# Variants of a minibinder against a Spirochaeta aurantia protein

The target is the uncharacterized 12.7 kDa protein in the trpE 5' region of Spirochaeta aurantia.

Target sequence: MATDASYAAFVVDQAGPRLRVRVGRMFGEYALYVDEKVVGFLCDNRTLLKPTDAGREFFENPEIGHPYPGAKDYWVADDVVEEAPRFQDLLRVTAAALPAPKPRKAKTKTPGAQP

Starting binder sequence: NNYDYGPSAYERIRKAHEKLLDEFLTNGGKVSKSTIEYAEKAVPYMEPITKEFIKENSNYEDLVEFGEHLLRELKSIKEILKKAKQ

Modelled complex:
Amino acid sequence: MATDASYAAFVVDQAGPRLRVRVGRMFGEYALYVDEKVVGFLCDNRTLLKPTDAGREFFENPEIGHPYPGAKDYWVADDVVEEAPRFQDLLRVTAAALPAPKPRKAKTKTPGAQP
Amino acid sequence: NNYDYGPSAYERIRKAHEKLLDEFLTNGGKVSKSTIEYAEKAVPYMEPITKEFIKENSNYEDLVEFGEHLLRELKSIKEILKKAKQ
């Protein structure tokens, strides 16, 4: 099972232009970032978000999902993704509740490297 | 950062692991030649890519944990292959 590029594009579209949202590829699945924080994963064409107290109110009875066997619990947010304004609010409060990522160790890459 | 040598790189690891383990457990340690060959292609191809992913994403604990899970699956595959070939 993997996540289609078209599904990942759909999720990014639903996140709208106002949030700093991107995906990063992970061997056929995706990490979902808001403000350079990992807020969840896209796995098996599903959206898995980190549980936070602030995000809990967006779910009545959140389904639990895992990006891989033995992972921590994530909330399946597929129904929320369908409602773009609600999804955007959920992403915003989730990212606000999460710590900033660790600083990178290395300096800028050698000139000439391309993304 | 070539984490995608095909759209199903993670699925390739999981498929190899699941089939190898299922045959090993249900057939008294015996595994078909085709399952061995599939798993033997997956491990050497994926291991360096997974290690590079962990190194490049070391500032993101969530991504490191994902990569470490994949390394554990690859290690399990190697161990089953070693036993199946005895």

All structures and binding effects here are model predictions, so experiments might show something different.

Trial 1. The starting binder receives P7E, M46Y, E56D and H69F, which together are predicted to be harmless. In binder helix 4, F69 keeps the histidine's contact with target Y68 and also reaches target P69. In helix 3, however, Y46 loses the methionine's packing against target F27, so the effects may offset each other. The starting design remains the running best.

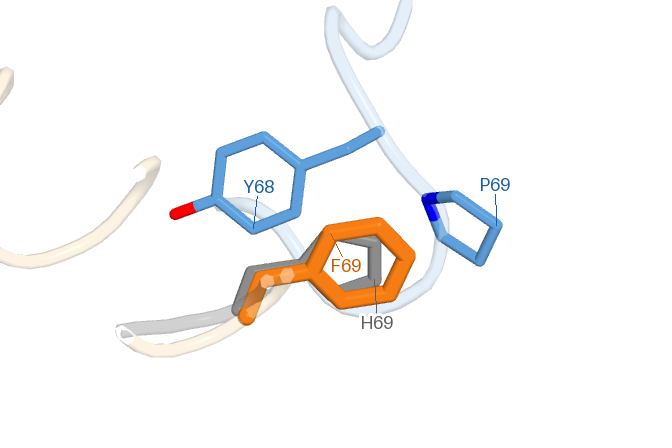
Binder mutation H69F beside target Y68 and P69, with the old side chain in gray, the new one in orange and target residues in blue. Only one of the repeated predictions is pictured each time, with dashes for its possible hydrogen bonds; the text goes by what most predictions agree on, which may be fewer bonds.

Trial 2. A16K, P44A, V64L and L70I bring no predicted change. Binder positions 16, 44 and 64 have no lasting contact with the target before or after. In helix 4, I70 rests against target F27 as leucine did, suggesting that either hydrophobic shape can serve there.

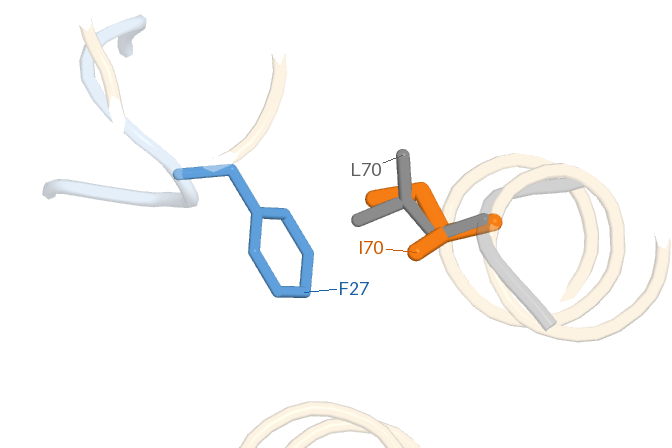
Binder mutation L70I with target F27.

Trial 3. Combining E11W, M46S, I49Y and Y60M gives a predicted loss, though with some doubt. The binder's loop residue Y60 lies against target Y33, E36, V38 and P101 and hydrogen-bonds to the E36 backbone, while methionine retains only P101. Binder positions 46 and 49 also largely let go of target F27. Either change could outweigh the contact W11 adds with target A2, and the set is dropped.

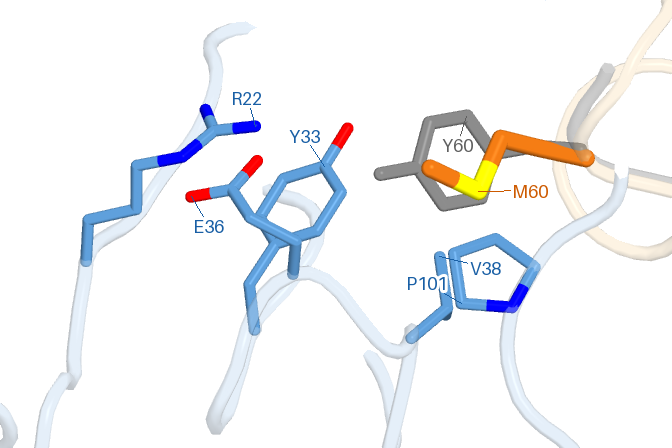
Binder mutation Y60M among target R22, Y33, E36, V38 and P101.

Trial 4. On its own, H69F is predicted to be neutral. The phenyl ring again spans target Y68 and P69, where histidine meets only Y68. This wider contact is not enough to displace the starting design.

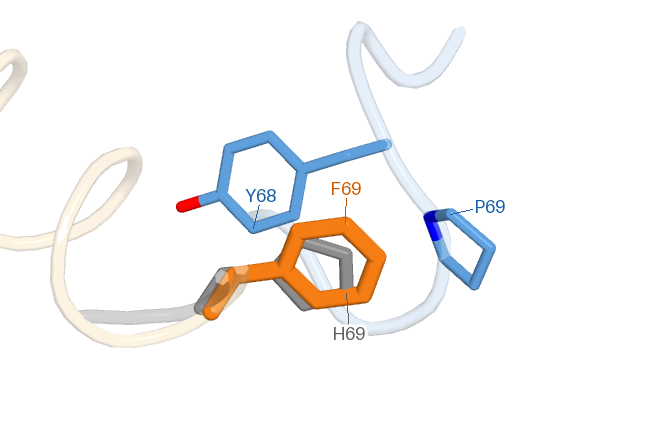
Binder mutation H69F with target Y68 and P69.

Trial 5. S8D, E11A, D62E and H69F together yield a predicted gain. In binder helix 4, E62 keeps the aspartate's salt bridge to target K50 and its contacts with target V38 and F41, and now also packs against K50, plausibly thanks to its extra methylene. Binder F69 adds target P69, D8 only grazes the target, and A11 gives up a hydrogen bond to the target M1 backbone. No single mutation can take the credit, and all four enter the running best.

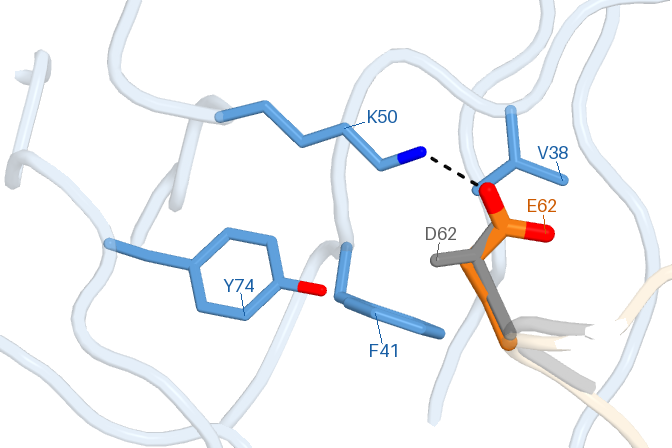
Binder mutation D62E with target V38, F41, K50 and Y74.

Trial 6. A11V, F53W, E61Q and E65V are predicted to be harmless but offer no advantage. In binder helix 3, W53 covers target M26 and F27 just as phenylalanine does, so there seems to be room for a larger ring. Binder V11 adds contact with target A2, while Q61 and V65 only skim the surface.

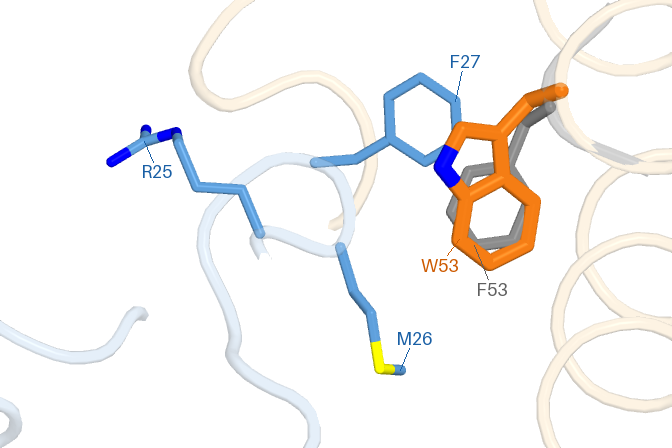
Binder mutation F53W beside target R25, M26 and F27.

Trial 7. With P7D alone, there is neither a predicted gain nor a loss. This binder loop position goes from glancing contacts to a main-chain hydrogen bond with target G28. Replacing proline frees a backbone NH but also loosens the chain, which may cancel the benefit. The mutation is not kept.

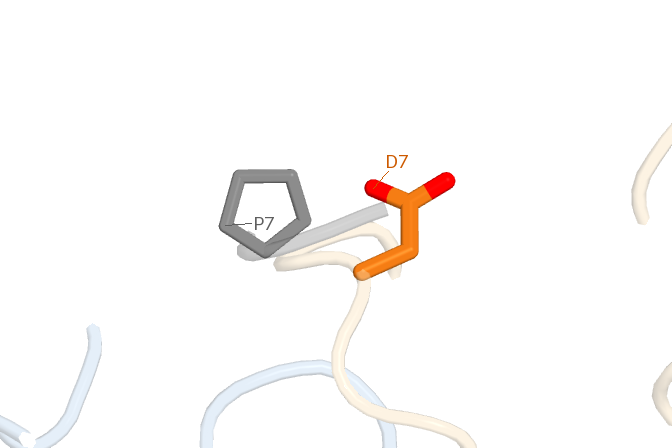
Binder mutation P7D, with no target residue near enough to be drawn.

Trial 8. The set R12I, T50I, Y60R and E62D is predicted to be harmful. Binder R60 forms a salt bridge with target E36, but loses the tyrosine's packing on target V38 and P101 and brings positive charge near target R22 and R104. Binder D62 keeps its salt bridge to target K50 while shedding packing against that lysine and F41. These two are likelier causes than I12 and I50, which make little or no contact.

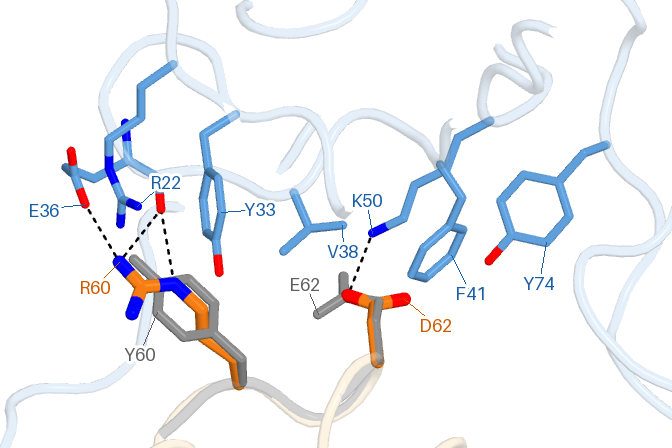
Binder mutations Y60R and E62D with target R22, Y33, E36, V38, F41 and K50.

Trial 9. D8T, Y60F, E62F and L63W produce a large predicted loss. The model cannot place this binder reliably, so only the old contacts offer clues. Binder position 60 loses its hydroxyl near target E36, position 62 loses the charge that pairs with target K50, and position 63 becomes much bulkier beside target M26. Any of these could disrupt the fit.

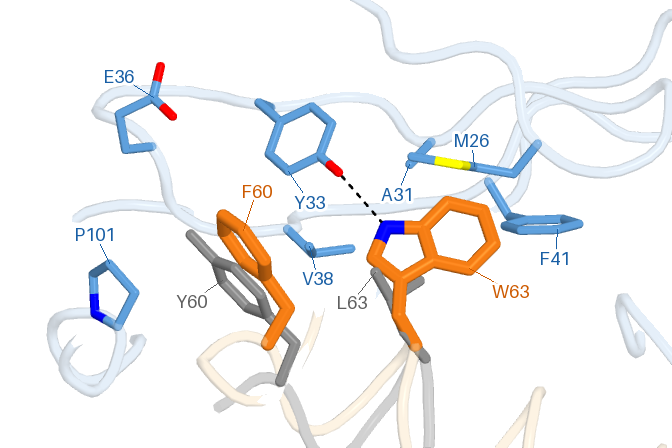
Binder mutations Y60F and L63W with target M26, Y33, E36, V38, F41 and P101.

Trial 10. Predicted binding holds steady with Y5V, R14E, E56W and N57Y. Binder W56 trades a salt bridge with target K107 for packing on target K109 and Q114, and Y57 only brushes target Y33. V5 and E14 draw back from target F27 and P69, respectively, so the old contacts may be dispensable or compensated.

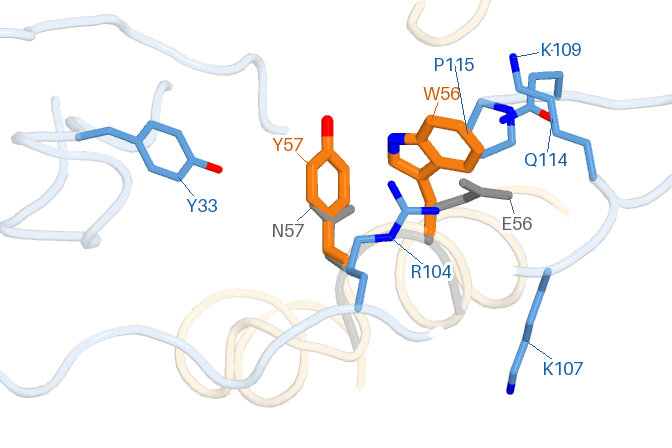
Binder mutations E56W and N57Y with target Y33, K107, K109 and Q114.

Trial 11. P7E, K19L, T50I and N59K are predicted to be harmless, leaving the running best in place. Like asparagine, binder K59 hydrogen-bonds to the backbone of target K102, and it adds packing on target P101. Binder I50 settles against target F27, but F66 loses contact with that ring, perhaps an even exchange.

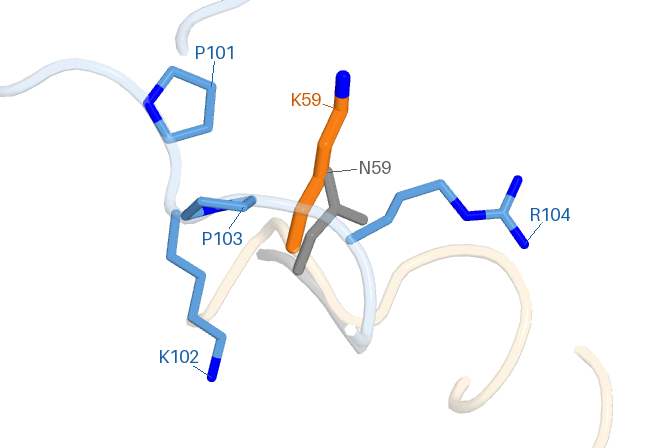
Binder mutation N59K alongside target P101, K102, P103 and R104.

Trial 12. The single mutation Y5M gives a slight predicted gain. The binder's loop tyrosine lies against target F27, whereas methionine finds no stable partner. Binder Y10 and Y60 each lose a hydrogen bond as well, so the contacts do not explain the result. M5 is carried into the running best.

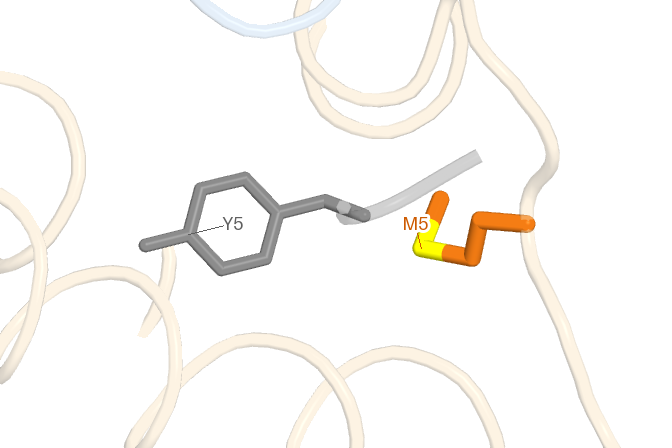
Binder mutation Y5M, with the old binder overlaid on the new pose and no target residue close enough to draw.

Trial 13. P7D, A9G, E23Q and E52Q amount to a predicted loss. Binder D7 gains a salt bridge and a hydrogen bond with target R25, and G9 preserves the main-chain bond to target F27, so the contacts give no clear reason. Positions 23 and 52 make no lasting target contact, though removing their negative charges might reduce attraction to this lysine- and arginine-rich site.

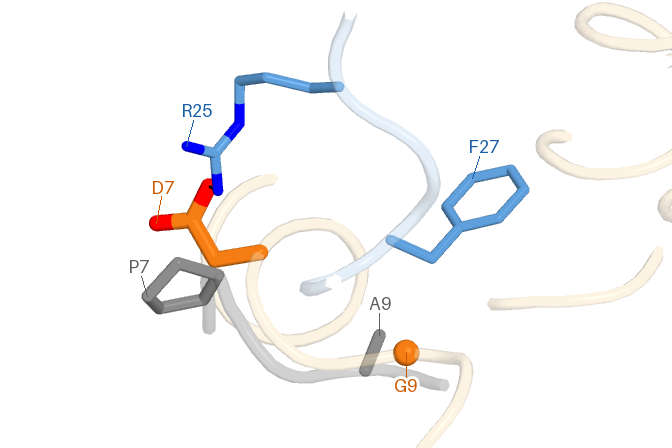
Binder mutations P7D and A9G near target R25 and F27.

Trial 14. M5Y, P7D, A9G and D22S are predicted to be slightly helpful. The restored binder Y5 packs against target R25 and F27 and bonds backbone to backbone with F27. D7 and G9 maintain main-chain bonds to target G28 and F27, and S22 has no stable partner. Since P7D and A9G also appear in trial 13, the accompanying mutations seem to make the difference. All four pass into the running best.

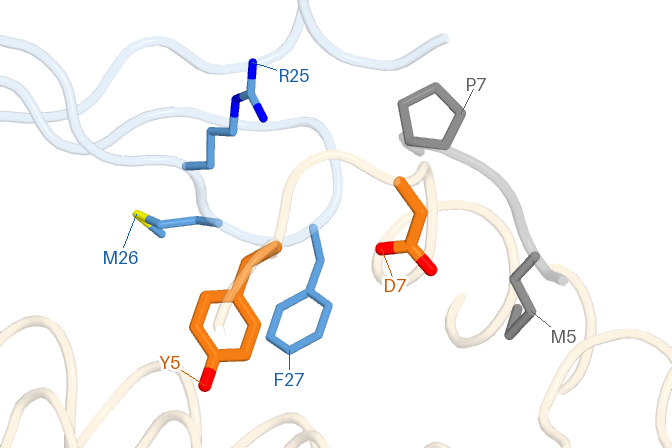
Binder mutations M5Y and P7D with target R25, M26 and F27, the old binder overlaid on the new pose.

Trial 15. E56D has no appreciable predicted effect. In binder helix 3, aspartate forms a salt bridge with target K107, which glutamate hardly reaches in this design. An ion pair with a target loop that is probably mobile and solvent-exposed may be worth little, and E56 stays.

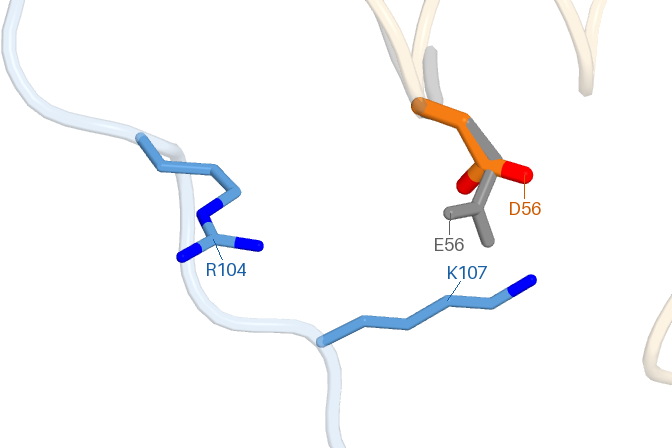
Binder mutation E56D with target R104 and K107.

Trial 16. E61W, in binder helix 4, is predicted to be harmless. The glutamate's salt bridge to target K72 gives way to ring packing against the same residue. Lysine offers both a charged tip and a hydrocarbon stem, which may be why either partner serves. The running best keeps E61.

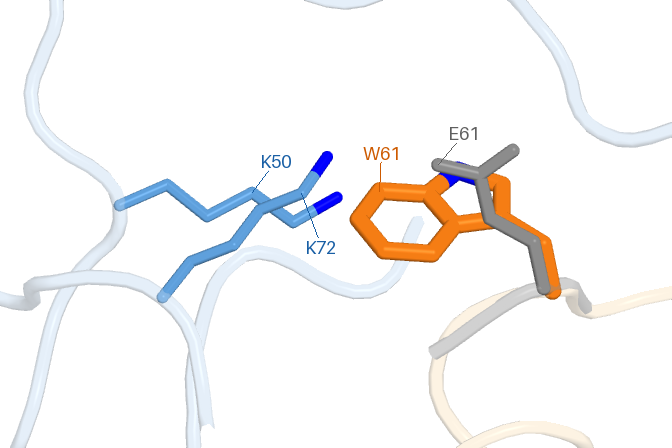
Binder mutation E61W with target K50 and K72.

Trial 17. D7I, T50V, F53M and E65R leave predicted binding about level. Binder I7 retains the bond to target G28, as expected of a main-chain interaction. M53 still covers target M26 and F27, and V50 gains contact with F27 as binder F66 loses it. R65 puts positive charge near target K72, possibly masking a small benefit, and none is kept.

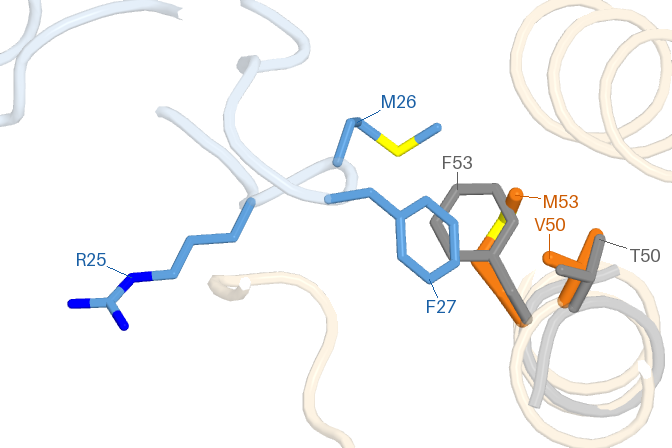
Binder mutations F53M and T50V beside target R25, M26 and F27.

Trial 18. The reversion F69H causes a slight predicted loss. Both rings touch target Y68 and P69 here, so the more hydrophobic phenylalanine may simply suit that patch better. Given the neutral swap in trial 4, the preference appears small and dependent on the rest of the binder. F69 stays.

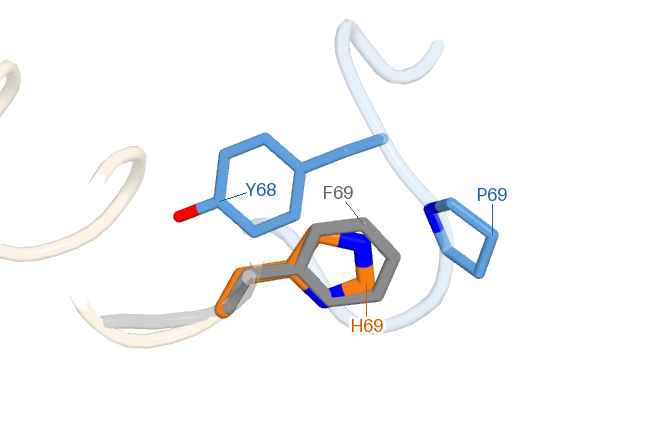
Binder mutation F69H with target Y68 and P69.

Trial 19. Together, E56D, E62D, L63H and E73L are predicted to be harmful. Binder L63 lies against target M26, whereas the polar H63 instead touches and hydrogen-bonds to target Y33. D62 keeps the salt bridge but not the packing with target K50, and binder Y10 and F66 stop packing on target F27. As D56 and L73 have no lasting target contacts, lost nonpolar contact is a plausible cause, though no mutation is isolated.

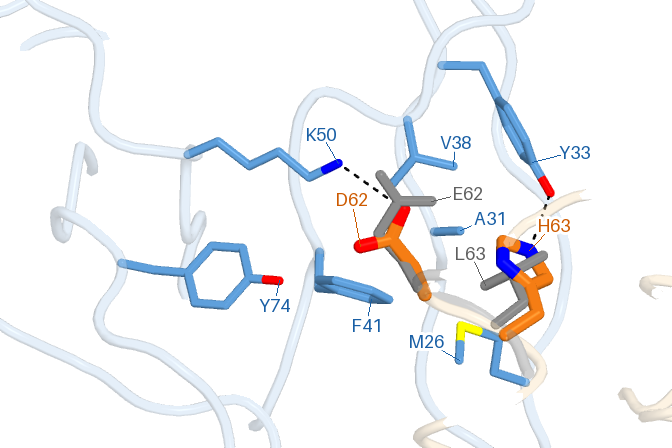
Binder mutations E62D and L63H among target M26, Y33, V38, F41 and K50.

The best design overall comes from trial 14 and represents a large predicted gain over the start. It carries P7D, S8D, A9G, E11A, D22S, D62E and H69F.

Final binder sequence: NNYDYGDDGYARIRKAHEKLLSEFLTNGGKVSKSTIEYAEKAVPYMEPITKEFIKENSNYEELVEFGEFLLRELKSIKEILKKAKQ

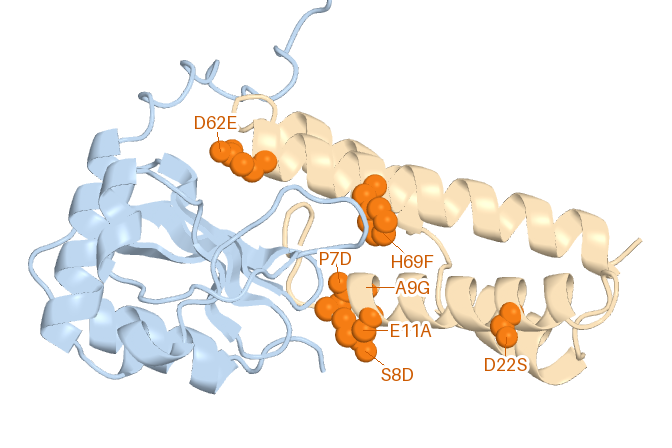
The whole final complex, with the target in pale blue, the binder in pale orange and side chains that differ from the start as orange spheres.

The predictions favor a binder that surrounds target M26 and F27 with hydrophobic and aromatic side chains, here Y5, Y10, M46, I49, F53, L63, F66 and L70. Tryptophan or methionine at binder position 53 and isoleucine at 70 appear tolerated. Binder positions 5, 7, 9 and 10 add main-chain hydrogen bonds to target F27 and G28, and position 7 accepts quite different side chains.

Around this center, the favored binder has tyrosine at 60 against target Y33, E36, V38 and P101, and glutamate at 62 to pair with and pack against target K50. Phenylalanine at 69 is mildly preferred over histidine against target Y68 and P69, while the salt bridges from binder positions 56 and 61 seem optional. Although the evidence comes from combined mutations, the predictions favor avoiding replacements for binder Y60, especially a positive charge near target R22 and R104, a shorter or uncharged residue at 62, and a polar or very bulky one at 63.